Biochemist: The target is cytochrome b-c1 complex subunit 7 from Oomycota: MSKLIAKVAALYRKKVGESLTQYGLKYDDVLVDTPEVVTALSWLKKKDYLGRTRRIARAADCGLKRSYLTEELQQVQRPFDNYLYEKVQEAEKLQVERDALTKW

The starting binder is a nanobody: QVQLVESGGGLVQAGGSLRLSCAASGRTSSIFAIGWFRQAPGKERESVAAILFGIDYTHYADSVKGRFTISRDNSKNTVYLQMNSLKPEDTAVYYCAAATSILQVLLGRFPYWGQGTQVTVSS

Predicted structure:
């Protein structure tokens, strides 16, 4: 059972990566703006935030034109080069610590 | 949750101008993008222009670049489409639509739509 779940998860990750690549997006670009994600975004260096902005704009252009990135551009995409995930985890840890302290 | 109301359509001679308005109400803080779409008789609905909130990005269909301008009045939750140098082929029902995520934009699945406004350009 656990080996089947791991195999299905790997296939799902591969499919998600192919879709992100078609639009030139990274996984972290499409995270929902929870308070922790908003906090993590505020911690990004300017170049990382600007890169996110440009990827989202390019993806929107593709979606509105019903097209994908060129094959050449797709080949250089790194959809799981996560730039925000660790900051989101840190923001979550800070909120858990604050909740624990305020309940005492 | 989001309601959209278009206004500003009408009849205009070729070369003329119109300004369409899209007034948003309800949970407007959740809006990621507002787009303008149009549908001419016998044709599929097509994207005309869009504005993405958070990243201050605008998009235009190739057929309207240089003639149409999308803009936003933040204080009034209103998005405008200024249409200049209108041509008979711009004749269509124009709709505004709102998306709450980039995924909705990519998939073409805008969940909120206005009623549409007719634009007719006579030669």
């Amino acid at each position: 059972m656990s080996k089947l779940i791991a195999k299905v998860a790997a296939l799902y990750r591969k499919k998600v990566g192919e879709s992100l690549t078609q639009y030139g997006l990274k996984y972290d670009d499409v995270l929902v703006d929870t308070p922790e994600v908003v906090t993590a975004l505020s911690w990004l260096k300017k170049k990382d935030y600007l890169g996110r902005t440009r990827r989202i704009a390019r993806a929107a252009d593709c979606g509105l034109k019903r097209s994908y990135l060129t094959e050449e551009l797709q080949q250089v995409q790194r959809p799981f080069d996560n730039y925000l995930y660790e900051k989101v985890q840190e923001a979550e840890k800070l909120q858990v610590e604050r909740d624990a302290l305020t309940k005492w | 949750q989001v309601q959209l109301v278009e206004s500003g359509g009408g009849l205009v001679q070729a070369g003329g101008s119109l300004r369409l308005s899209c007034a948003a109400s309800g949970r407007t803080s959740s809006i990621f993008a507002i787009g303008w779409f149009r549908q001419a008789p016998g044709k599929e609905r097509e994207s005309v222009a869009a504005i993405l909130f958070g990243i201050d990005y605008t998009h235009y269909a190739d057929s309207v670049k240089g003639r149409f301008t999308i803009s936003r009045d933040n204080s009034k939750n209103t998005v405008y489409l200024q249409m200049n140098s209108l041509k008979p082929e711009d004749t269509a029902v124009y709709y505004c639509a709102a998306a709450t995520s980039i995924l909705q934009v990519l998939l073409g699945r805008f969940p909120y739509w206005g009623q549409g406004t007719q634009v007719t350009v006579s030669s």

Where does it sit?

Structural biologist: On a mostly helical patch, with CDR2 and CDR3 covering target residues including V30, I56, A60 and L64. Numbering is sequential along each chain, with no antibody scheme. All structures and binding outcomes here are predictions from computer-generated interfaces, not measurements.

Biochemist: Does F110W, in CDR3, do anything to predicted binding?

Structural biologist: Yes, it strengthens it in the model. F110 makes no consistent contact, while the larger tryptophan just reaches target L64, perhaps extending the nonpolar interface. This becomes the parent sequence.

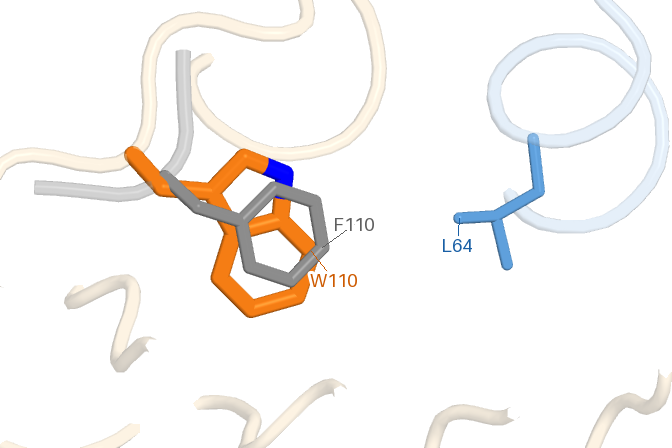
F110W near target L64, with the old side chain gray, the new one orange and target residues blue. In every panel, a dashed line is a polar contact in that particular model; the discussion ignores those that don't recur across predictions.

Biochemist: Is the CDR2 variant I55R an upgrade or a downgrade?

Structural biologist: A predicted downgrade. I55 rests against target T53, I56 and A57. Arginine finds no lasting contact, and binder Y57 loses target A60. This spot seems to prefer a nonpolar side chain.

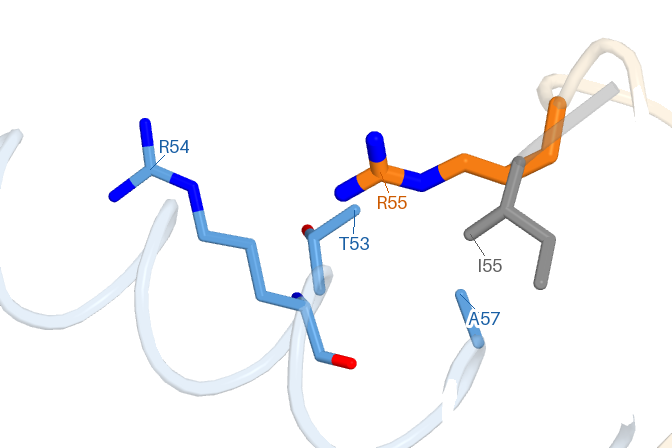
I55R with target T53, R54 and A57, the old binder overlaid on the new pose.

Biochemist: Is L106E, in CDR3, expected to bind more tightly than the parent sequence?

Structural biologist: No, far less tightly in the model. Leucine lies against target Y23 and A59; with glutamate, no reliable pose emerges. Burying a charge there is probably costly.

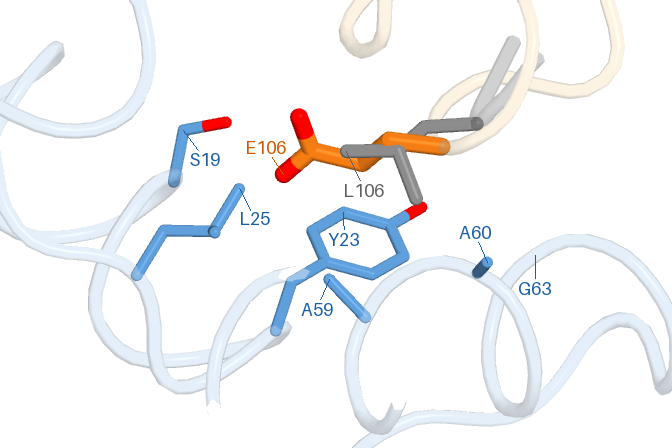
L106E with target Y23, L25, A59 and A60.

Biochemist: Might Y57R, I102A and L103F together make a weaker binder?

Structural biologist: Yes, a much weaker one, by prediction. In the parent sequence, Y57 covers target A57 and A60, while I102 and L103 meet target V30. The variant has no dependable pose, and I can't separate the three effects.

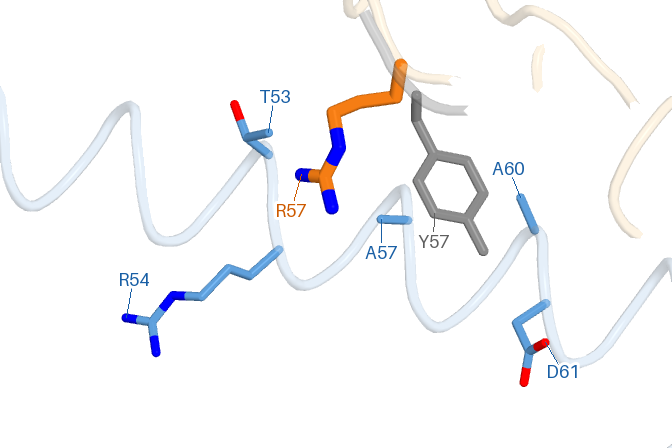
Y57R with target T53, A57, A60 and D61.

Biochemist: Do L52E, Y57T and L106W make a better binder?

Structural biologist: No, a far worse one is predicted, with no trustworthy pose. These positions normally cover target Y23, A57, A59 and A60. Added charge, a lost ring or extra bulk could each disturb that fit.

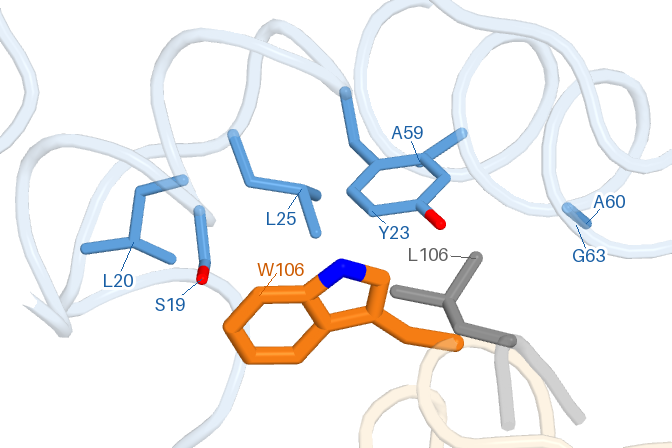
L106W with target Y23, L25, A59 and A60.

Biochemist: Does V105I, in CDR3, change binding at all?

Structural biologist: Yes, it is predicted to strengthen it. Both residues contact target L64, and the extra carbon may fill the space better. The gain comes despite binder K65 approaching the like-charged target K65. V105I joins the parent sequence.

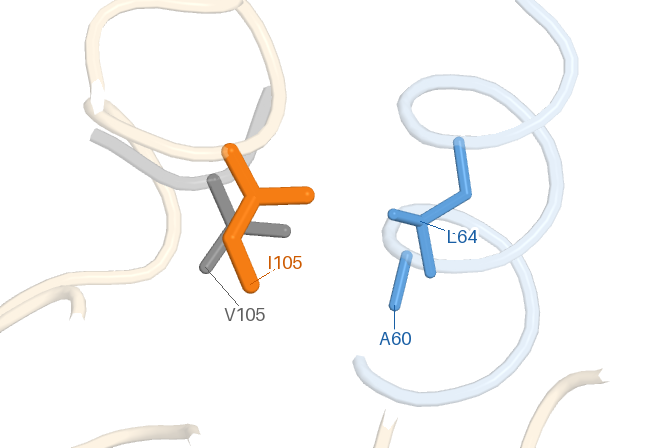
V105I with target A60 and L64.

Biochemist: Is combining I55T, H59L and I105S an upgrade or a downgrade?

Structural biologist: A large computed downgrade. T55 only grazes target T53, and S105 trades target L64 for a faint touch on G63. L59 contacts target A60 and D61 but cannot make histidine's hydrogen bond to D61. The pose shifts, and a new salt bridge from binder D62 to target K65 apparently cannot compensate.

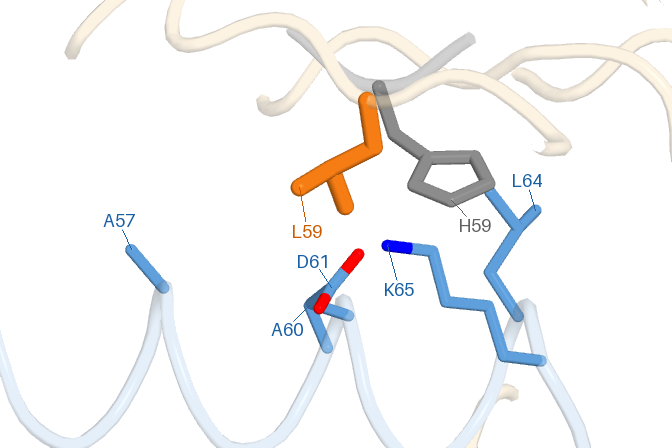
H59L with target A60, D61, L64 and K65.

Biochemist: Does F32L, in CDR1, bind more tightly than the parent sequence?

Structural biologist: No, about as tightly in the model. Leucine makes fuller contact with target I56, but binder I55 loses it. The hydrogen bond to target D61 passes from binder H59 to Y57. These exchanges may cancel, and F32 stays.

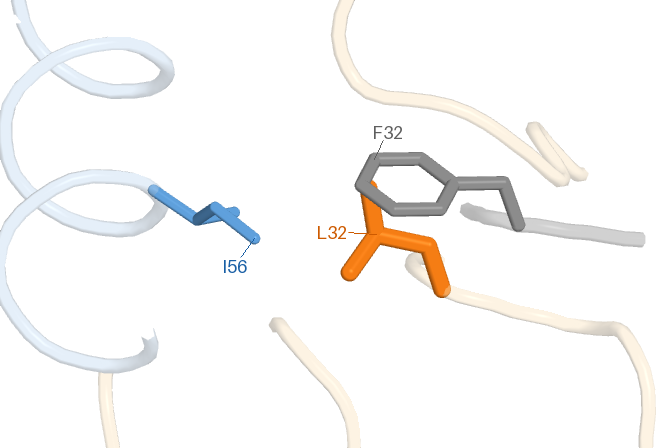
F32L beside target I56.

Biochemist: Would Y57R with I102G and L103P weaken the binder?

Structural biologist: Yes, greatly, according to the prediction. The nanobody adopts a different pose, with R57 on target L11, P103 on Y27, and G102 skimming Y12 and Y27. Losing the aliphatic side chains that face target V30 may unseat it, though no substitution is isolated.

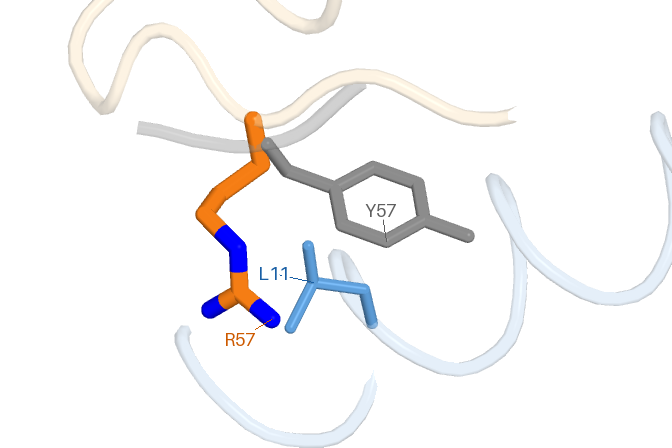
Y57R with target L11, the old binder overlaid on the new pose.

Biochemist: Does I55F make a better binder?

Structural biologist: No, it's predicted to be much the same. Phenylalanine keeps target T53 and I56 but loses A57, while binder Y57 gains a hydrogen bond to target D61. A nonpolar ring seems tolerated, but the parent sequence keeps isoleucine.

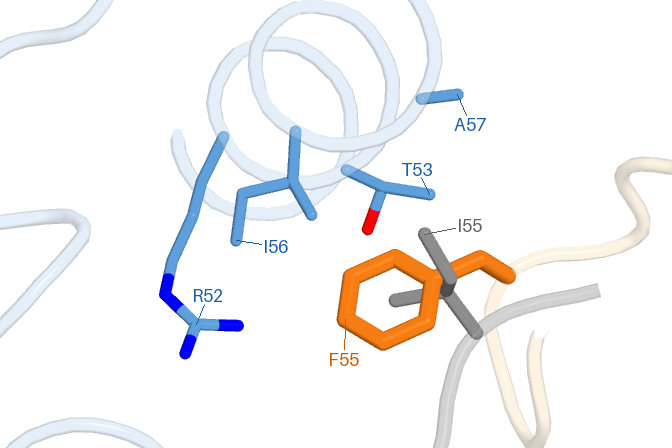
I55F with target R52, T53, I56 and A57.

Biochemist: Do L52I, I55M and L106P together affect binding?

Structural biologist: Yes, they sharply weaken predicted binding, leaving no credible pose. The original residues touch target A60, the T53 patch and Y23, respectively. Proline could distort CDR3, but the other substitutions may contribute.

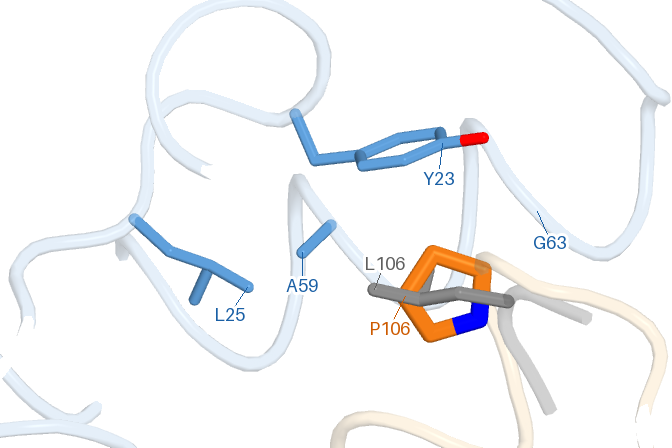
L106P with target Y23, L25, A59 and G63.

Biochemist: Is Y57R alone an upgrade or a downgrade?

Structural biologist: Neither; a sideways move in the model. Arginine leaves target A57 and A60 for T53. Binder H59 covers both alanines instead, losing its hydrogen bond to target D61. Y57 stays, but the earlier losses involving Y57R probably depend on the accompanying substitutions.

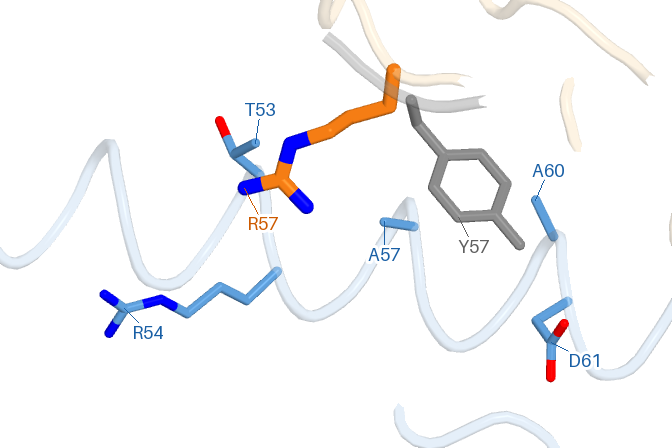
Y57R with target T53, A57, A60 and D61.

Biochemist: Does the F32Y, T58R and L106I variant bind more tightly?

Structural biologist: Yes, more tightly, by prediction. I106 keeps leucine's contacts with target Y23 and A59 and adds a backbone hydrogen bond to Y23. Position 32 still only brushes target I56, and position 58 in CDR2 still has no regular contact. Binder E44 gains a salt bridge to target R66, and binder I105 reaches target A60. No substitution can take sole credit, and all three enter the parent sequence.

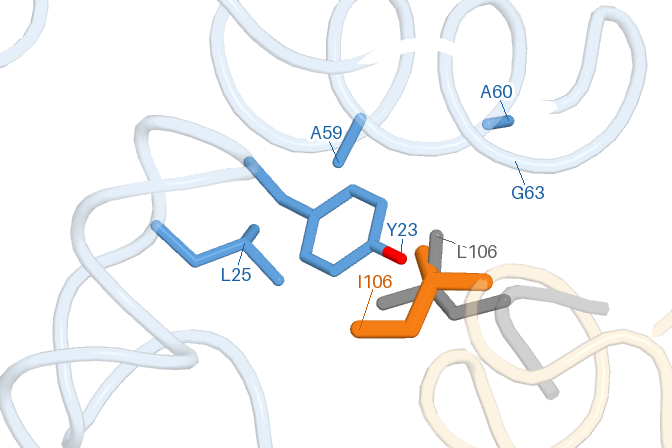
L106I with target Y23, L25, A59 and A60.

Biochemist: Could Y32V, G54L and I55F make it a weaker binder?

Structural biologist: Yes, far weaker in the model, with no reliable pose. Binder G54 sits just against target Y49, so leucine may crowd it or strain CDR2. I55F alone is neutral in an earlier parent sequence, which casts suspicion on the other two or the combination.

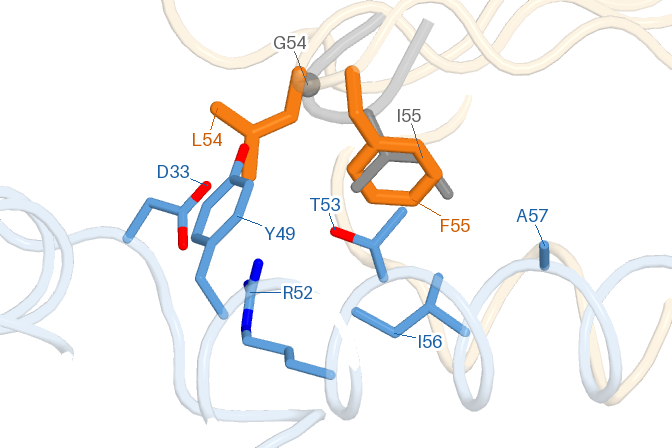
I55F and G54L with target Y49, R52, T53 and I56.

Biochemist: Do I55Y, L103F and I105F make a better binder?

Structural biologist: No, the predicted binder is far worse and lacks a convincing pose. Aromatic rings replace aliphatic side chains facing target I56, V30 and L64. Their combined bulk may not fit.

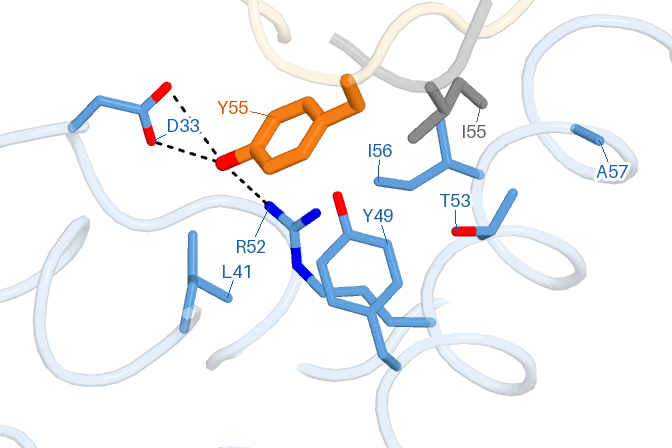
I55Y with target Y49, R52, T53 and I56.

Biochemist: Does I102D do anything to binding?

Structural biologist: Yes, it greatly weakens computed binding. Aspartate touches target I56 but gives up V30 and A60, and binder L52 and I105 also lose target A60. Binder Y32 gains a hydrogen bond to target D33, yet a charge in this nonpolar patch probably costs much more.

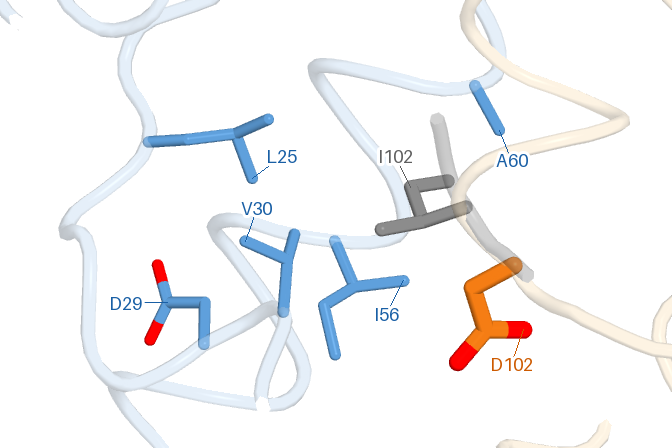
I102D with target D29, V30, I56 and A60.

Biochemist: Is A50M, in CDR2, an upgrade or a downgrade?

Structural biologist: A predicted downgrade. Methionine still contacts target L64, but binder I105 no longer does. Binder S47 loses its hydrogen bond to that leucine's backbone, and binder E44 its salt bridge to target R66. The longer side chain may push its neighbors away.

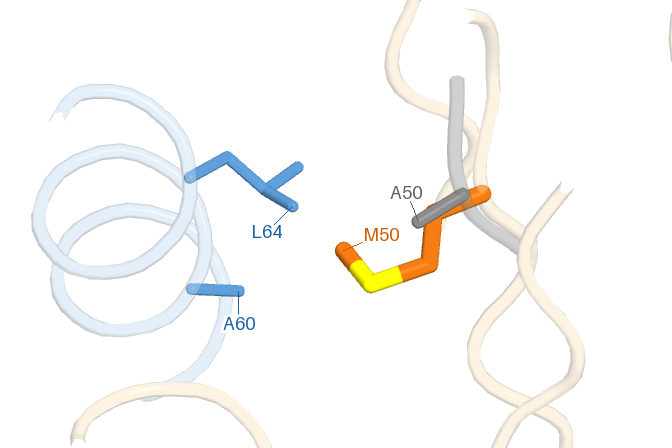
A50M with target A60 and L64.

Biochemist: Which design comes out best overall?

Structural biologist: The one carrying F32Y, T58R, V105I, L106I and F110W. Its modelled interface is confident, and its predicted binding is far better than the starting design's.

Its sequence is: QVQLVESGGGLVQAGGSLRLSCAASGRTSSIYAIGWFRQAPGKERESVAAILFGIDYRHYADSVKGRFTISRDNSKNTVYLQMNSLKPEDTAVYYCAAATSILQIILGRWPYWGQGTQVTVSS

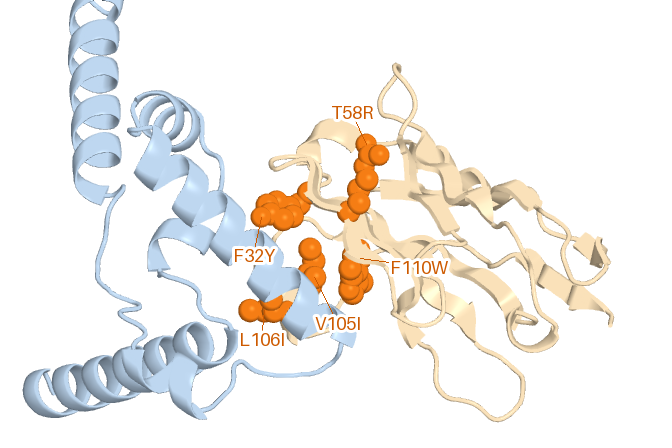
The final complex, with the target pale blue, the binder pale orange and side chains differing from the start as orange spheres.

Biochemist: So what does this target want?

Structural biologist: The predictions favor closely fitting nonpolar side chains. In CDR3, that means I102 and L103 against target V30, I105 against A60 and L64, and I106 against Y23 and A59, with tryptophan at binder position 110. In CDR2, they favor a small residue at 50, L52 against target A60, and isoleucine or phenylalanine at 55. Binder position 57 accepts tyrosine or arginine.

Polar contacts border this core: binder H59 to target D61, binder S47 to the target L64 backbone, and binder E44 to target R66. The predictions argue against arginine at binder position 55, acidic residues at 102 or 106, extra bulk at 50, and replacing several core side chains at once.